Engineer: The target is a putative N-acetyltransferase from Rubrivivax, possibly a single domain of it. Its site spans loops, strands and helices, mixing charged side chains with aromatic rings and prolines.

Target sequence: MTQHTPPALEVRPARPEDRALVEAMMVPYLRGFGAEAPYPGLERYGSDARCTALLLWLDGAAGGFALLEQVDAGTTELVEFYVAAQHRHQGCGRRAAEAVFALRPGRWRVGVRQDNGPALVFWRAVLAGKPGLTVREHARPPAWIYEFDASF

Starting minibinder, 67 residues: MKIKVSDLSKEEKRKLLELRRELIERAKEAGFSEDEAHEIAYKIFGKLFPNLDIAKLFWVLDRMDRE

Co-folded model of the target and the binder:
């Protein structure tokens, strides 16, 4: 097998016409946690200035989403982060996470459920792979909370 | 017997959210940090509701509490 060109990645805010895409991707995302639709408070990601939904475009098609919330004047929380299963083994998740953090330089908070082994491996790898990044980790059961200053 | 979080009514979830908020407030009044207060509430829920998946419940309550 010859080498692959990485998929083209674009991260952009979801528009009102994109709501159906986010809702559709929310279904498999929630299923992964054993949760059910509708996502609590999704409407805030179209009406609350502190809440931003992003689409992750991979090779020109919707391949994931992220939900962001401004928790104070300088801190953004990555509330939800989803990459469709077909893209998870191509490095797309790391690239997408880095692109999301680059949109808002400054302080970030990411919560990962303690029982989600694959997500813990993923986030630890993403954060450990950035030279010079100081990450504070603390427990808030059932999650681990990662806090850092992003200058991607 | 385990009780599924998905089987809880909207009103039951709201009452659990109110209980969690009160436990957190009381712990903070006692001098615990925000994170410690959440950990205390998590442990208390485990004792009060041993047949409920508290980790899944807290994930749901966290999303409700953002409204």
């Amino acid at each position: 097998m010859t080498q692959h060109t990485p998929p083209a990645l674009e991260v952009r805010p979801a528009r009102p016409e994109d709501r159906a895409l986010v809702e559709a991707m929310m279904v498999p995302y929630l299923r992964g946690f054993g949760a059910e639709a509708p996502y609590p408070g999704l409407e805030r990601y179209g009406s609350d200035a502190r809440c931003t939904a992003l689409l992750l475009w991979l090779d020109g098609a919707a391949g994931g989403f992220a939900l962001l919330e401004q928790v104070d004047a300088g801190t953004t929380e990555l509330v939800e982060f989803y990459v469709a299963a077909q893209h998870r083994h191509q490095g797309c998740g790391r690239r997408a996470a880095e692109a999301v953090f680059a949109l808002r330089p400054g302080r970030w908070r990411v919560g990962v459920r303690q029982d989600n082994g694959p997500a813990l491996v993923f986030w630890r790898a993403v954060l450990a792979g950035k030279p010079g990044l100081t990450v504070r980790e603390h427990a808030r059961p059932p999650a681990w909370i990662y806090e850092f200053d992003a200058s991607f | 017997m385990k009780i599924k979080v998905s089987d809880l009514s909207k009103e039951e979830k709201r009452k659990l959210l109110e209980l969690r908020r009160e436990l957190i407030e009381r712990a903070k009044e006692a001098g615990f940090s925000e994170d410690e207060a959440h950990e205390i509430a998590y442990k208390i829920f485990g004792k009060l509701f041993p047949n409920l998946d508290i980790a899944k419940l807290f994930w749901v309550l966290d999303r409700m509490d953002r409204e």

Analyst: Every structure and outcome here is a prediction, and none comes from measurement. Each mutant is compared with the parent, the best design so far.

Engineer: What does E34D/R63G do to the binder?

Analyst: Computed binding goes down sharply. In the parent, binder Arg63 on helix 3 rests against target Tyr39 and Pro40, hydrogen-bonds to the Val79 backbone and forms a salt bridge with Glu80. Binder Glu34, on helix 2, only grazes target Arg140. The mutant has no reliable placement. Losing the arginine is the likelier cause, though this pair alone cannot show that.

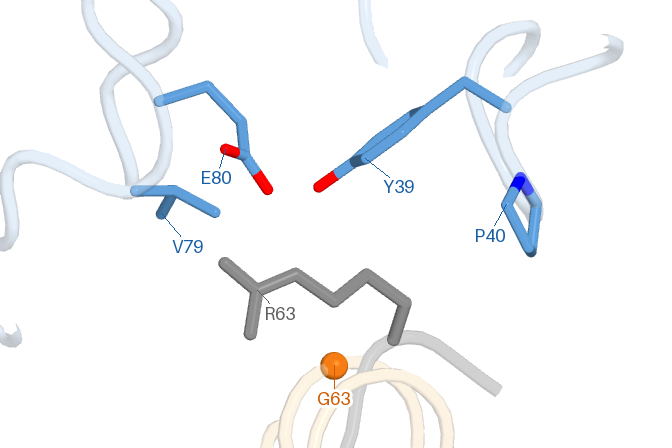
Binder edit R63G is shown with the old side chain in gray, the new residue in orange, and target Tyr39, Pro40, Val79 and Glu80 in blue. Only one of the repeated predictions is pictured each time, with dashes for its possible hydrogen bonds; the description keeps to bonds found in a majority of the models.

Engineer: And R63M?

Analyst: The predicted effect is negative, and the binding position becomes uncertain. Methionine is long and flexible but cannot pair with target Glu80, which suggests that packing alone does not replace arginine.

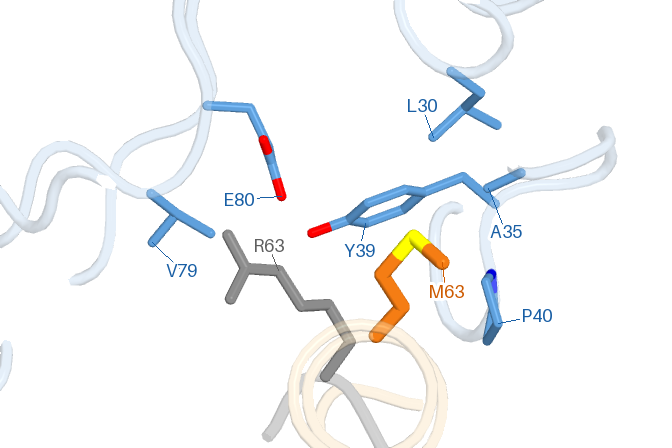
R63M is shown near target Tyr39, Pro40, Val79 and Glu80.

Engineer: What about R63P?

Analyst: It is predicted to destabilize the complex greatly, leaving no dependable pose. Proline lacks arginine's reach and charge, and may also distort helix 3.

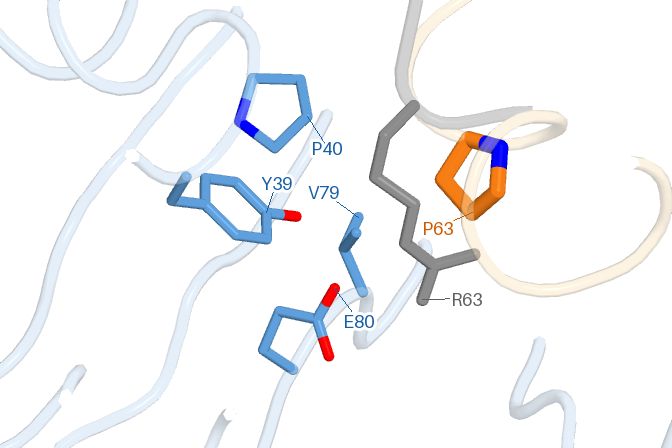
R63P is overlaid on the parent's pose beside target Tyr39, Pro40, Val79 and Glu80.

Engineer: How does A55G/R66T/E67F fare?

Analyst: Computed binding goes down. The parent's Ala55, on helix 3, touches target Pro142. In the binder's tail, Arg66 forms salt bridges with target Glu69 and Glu77, while binder Glu67 hydrogen-bonds to the backbone of target Gly41. Threonine cannot supply that charge and glycine has no side chain to pack, but without a trustworthy pose or separate edits, the cause stays open.

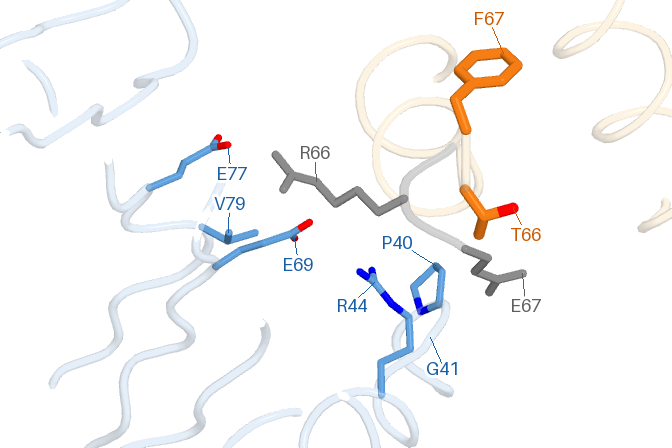
R66T and E67F are overlaid on the parent's pose near target Gly41, Arg44, Glu69 and Glu77.

Engineer: What happens with E34D alone?

Analyst: It is predicted to be harmless but no improvement, so the parent stays. Binder Asp34 gains a salt bridge with target Arg140, while binder Glu67 loses contact with target Gly41. This points to R63G as the source of the earlier drop.

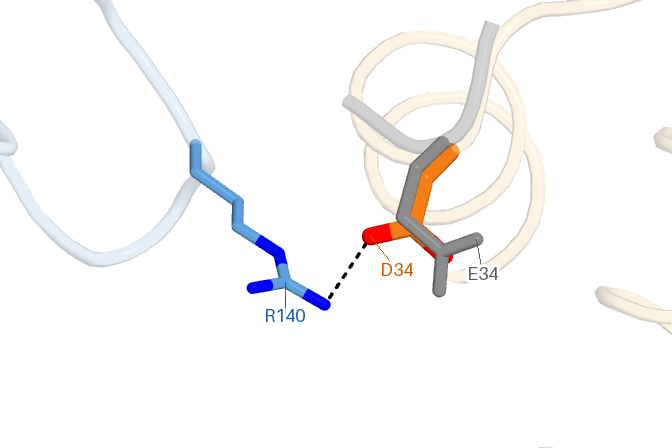
E34D is shown beside target Arg140.

Engineer: And A55I?

Analyst: Computed binding goes up, and this mutant becomes the parent. Alanine reaches only target Pro142, whereas isoleucine also meets Arg113 and Asp115. The larger nonpolar side chain probably fills space that alanine leaves empty, though several contacts shift elsewhere too.

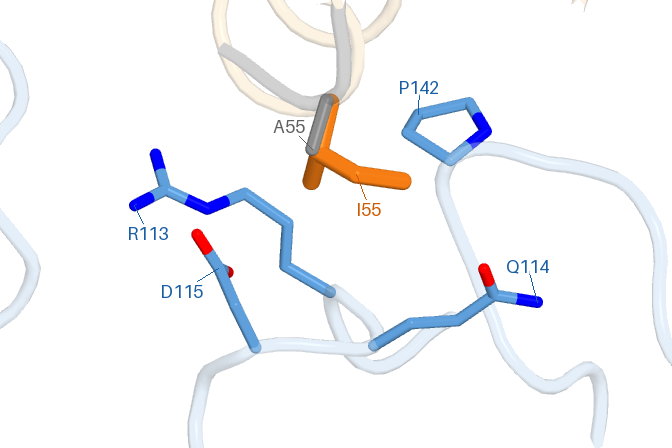
A55I is shown among target Arg113, Gln114, Asp115 and Pro142.

Engineer: What does D35V do?

Analyst: The predicted effect is strongly negative. Binder Asp35, on helix 2, hydrogen-bonds to target His138 and pairs with Arg140. Valine can do neither, which may explain why the mutant finds no clear placement.

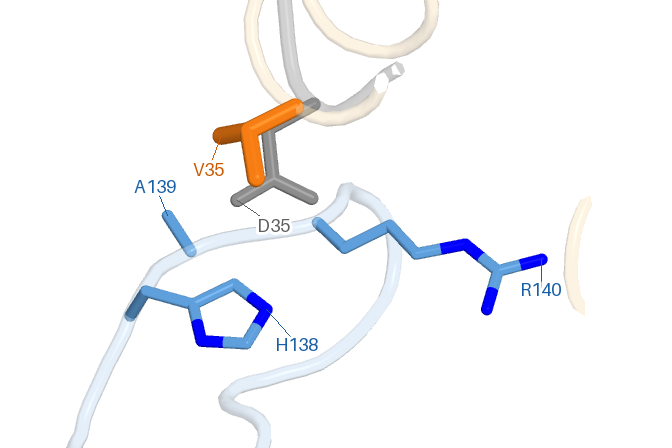
D35V is shown next to target His138, Ala139 and Arg140.

Engineer: How about R63Y?

Analyst: It is predicted to be very harmful, and the pose is unresolved. Tyrosine could in principle pack against target Tyr39 and donate a hydrogen bond, but it offers Glu80 no positive charge.

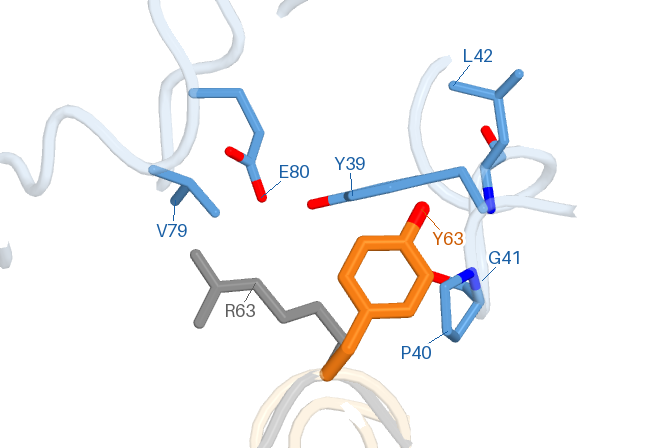
R63Y is overlaid on the parent's pose near target Tyr39, Pro40, Val79 and Glu80.

Engineer: And R63F?

Analyst: Computed binding again goes down steeply, with no reliable pose. Phenylalanine can reproduce neither of arginine's polar links to target Val79 and Glu80, and aromatic bulk apparently does not compensate.

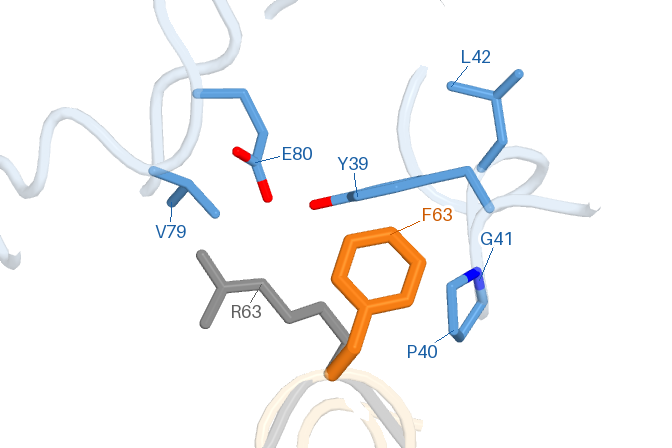
R63F is overlaid on the parent's pose beside target Tyr39, Pro40, Val79 and Glu80.

Engineer: What comes of E25R/H38W/W59R?

Analyst: The combination is predicted to destabilize the complex severely. In the parent, Glu25 on helix 1 makes no lasting contact, and His38 on helix 2 leans on target Arg140. Binder Trp59, on helix 3, nestles among target Leu30, Phe33, Tyr39 and Arg113. Arginine seems ill suited to that largely nonpolar patch with its positive neighbor, but the mutant cannot be placed reliably and no edit is isolated.

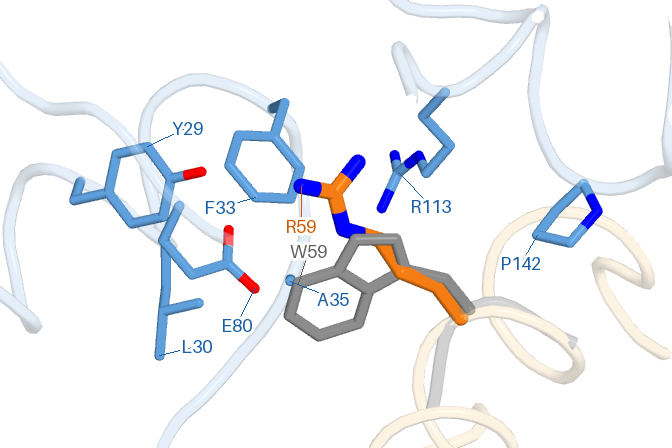
W59R is overlaid on the parent's pose among target Leu30, Phe33, Ala35 and Arg113.

Engineer: What about R63T/E67V?

Analyst: The predicted effect is negative and large, with no settled pose. Binder Glu67 only brushes target Arg44 and Arg50 in this parent. Suspicion therefore falls on the short, neutral threonine, which cannot keep the salt bridge to target Glu80.

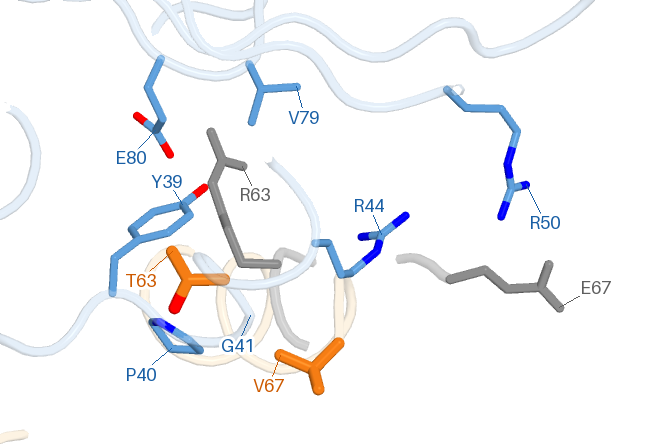
R63T and E67V are shown with target Tyr39, Arg44, Arg50 and Glu80.

Engineer: How does R20Q/H38Y fare?

Analyst: It is predicted to be helpful, and both edits carry forward. Binder Tyr38 keeps histidine's contact with target Arg140 and extends to Pro141, plausibly because aromatic rings sit well against proline. Binder position 20, on helix 1, has no persistent contact before or after. Tyrosine is thus the likelier contributor, though the edits are not separated.

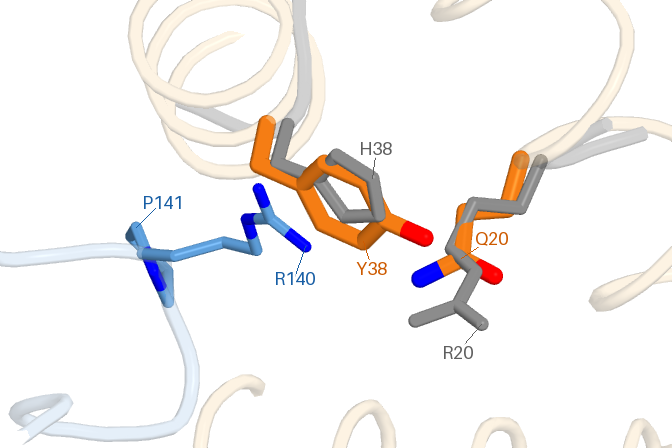
H38Y and R20Q are shown with target Arg140 and Pro141.

Engineer: And S6D/I55T?

Analyst: Computed binding goes down a long way. Binder Ser6, in a loop, touches target Glu36, and aspartate keeps that contact while bringing like charges together. Binder Ile55 lies against target Arg113, Gln114, Asp115 and Pro142, but threonine retains only Pro142. Repulsion and lost packing may both contribute.

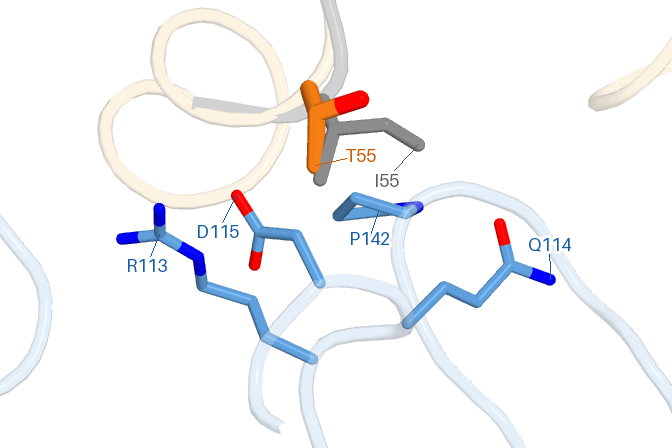
I55T is shown among target Arg113, Gln114, Asp115 and Pro142.

Engineer: What does R21K/R26K/K56E do?

Analyst: It is predicted to stabilize the complex and becomes the parent. Binder Lys56, on helix 3, sits near the similarly charged target Arg113. Glutamate forms a salt bridge there instead, touches target Ala35 and Glu36, and hydrogen-bonds to the Glu36 backbone, despite that residue's negative charge. The reversal probably explains the gain, since binder positions 21 and 26 on helix 1 make no stable contact, but it is not tested alone.

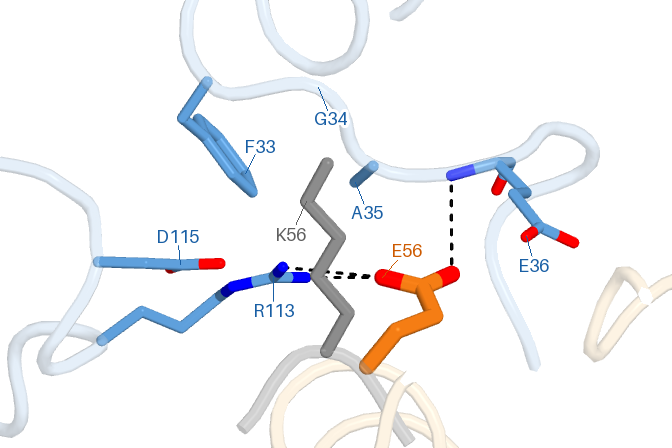
K56E is shown near target Ala35, Glu36 and Arg113.

Engineer: How about E56F/R63E/R66W?

Analyst: This is predicted to be highly harmful, and no convincing pose emerges. Each edit removes a salt-bridge partner: for target Arg113, for Glu80, and for Glu69 and Glu77, respectively. Binder Glu63 may also repel target Glu80. The individual shares are unknown.

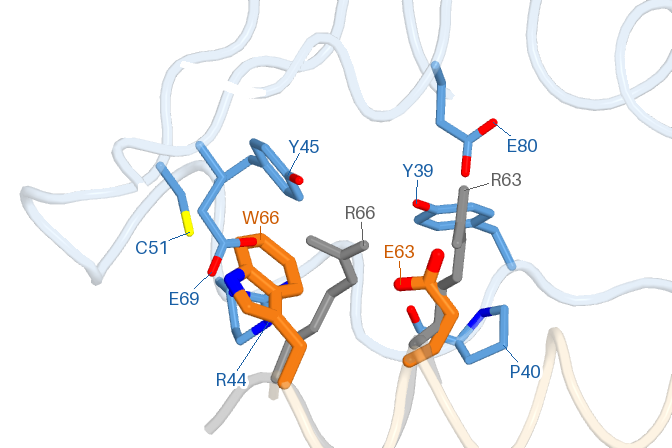
R66W and R63E are overlaid on the parent's pose near target Tyr39, Arg44, Glu69 and Glu80.

Engineer: And W59E/R66H?

Analyst: Computed binding goes down drastically, leaving the placement uncertain. Glutamate is a poor substitute for tryptophan's broad ring against target Phe33, Ala35, Tyr39, Arg113 and Pro142. Histidine, shorter than arginine and mostly neutral, is unlikely to pair as well with target Glu69 and Glu77. Either edit could be responsible.

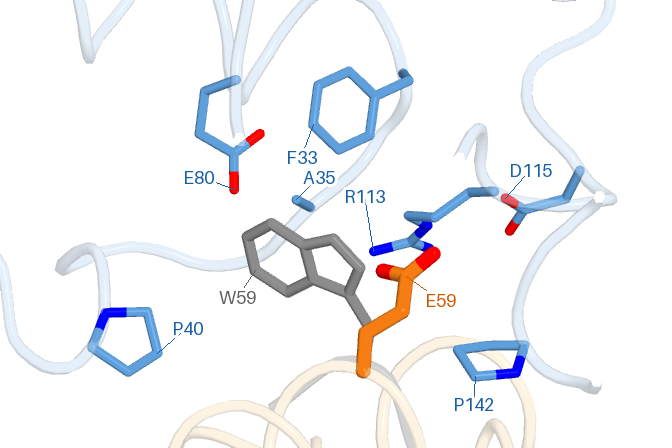
W59E is overlaid on the parent's pose among target Phe33, Ala35, Arg113 and Pro142.

Engineer: What happens with F58Y?

Analyst: The predicted effect is strongly negative. On binder helix 3, tyrosine touches target Pro141 and Pro142 just as phenylalanine does. Binder Asp35 and Tyr38 lose packing against target Arg140 and Pro141, respectively, so the hydroxyl may nudge the interface. The contacts do not explain so large a drop.

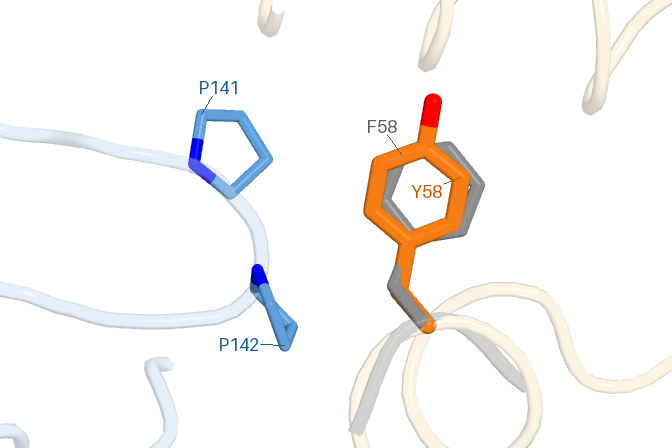
F58Y is shown against target Pro141 and Pro142.

Engineer: Which design is best overall?

Analyst: The one carrying R20Q/R21K/R26K/H38Y/A55I/K56E. Its computed binding is far above that of the start, and its interface is predicted with confidence.

Final sequence: MKIKVSDLSKEEKRKLLELQKELIEKAKEAGFSEDEAYEIAYKIFGKLFPNLDIIELFWVLDRMDRE

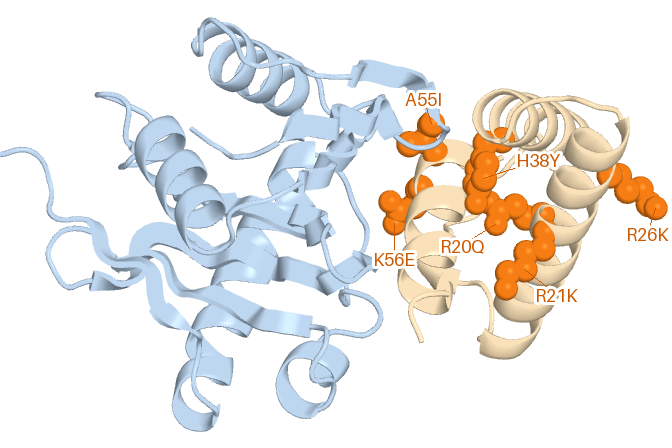
The final complex is shown with the target in pale blue, the binder in pale orange, and side chains that differ from the start as orange spheres.

Engineer: What does this target want from a binder?

Analyst: The predictions favor matched charges around closely packed rings and nonpolar side chains. The clearest case is binder Arg63, facing target Glu80, where every replacement tried is predicted to be harmful. Single edits also support binder Asp35 against target His138 and Arg140, and binder Ile55 and Phe58 against target Pro142.

Combined edits suggest, less firmly, binder Trp59 against target Phe33 and Tyr39, binder Arg66 by target Glu69 and Glu77, binder Glu56 opposite target Arg113, and binder Tyr38 on target Arg140 and Pro141.

On the binder, the predictions argue against giving up the charges at 35 and 63 or adding a hydroxyl at 58. More tentatively, they disfavor a charge at 59, a neutral residue at 66, a small or polar one at 55, and an acid at 6.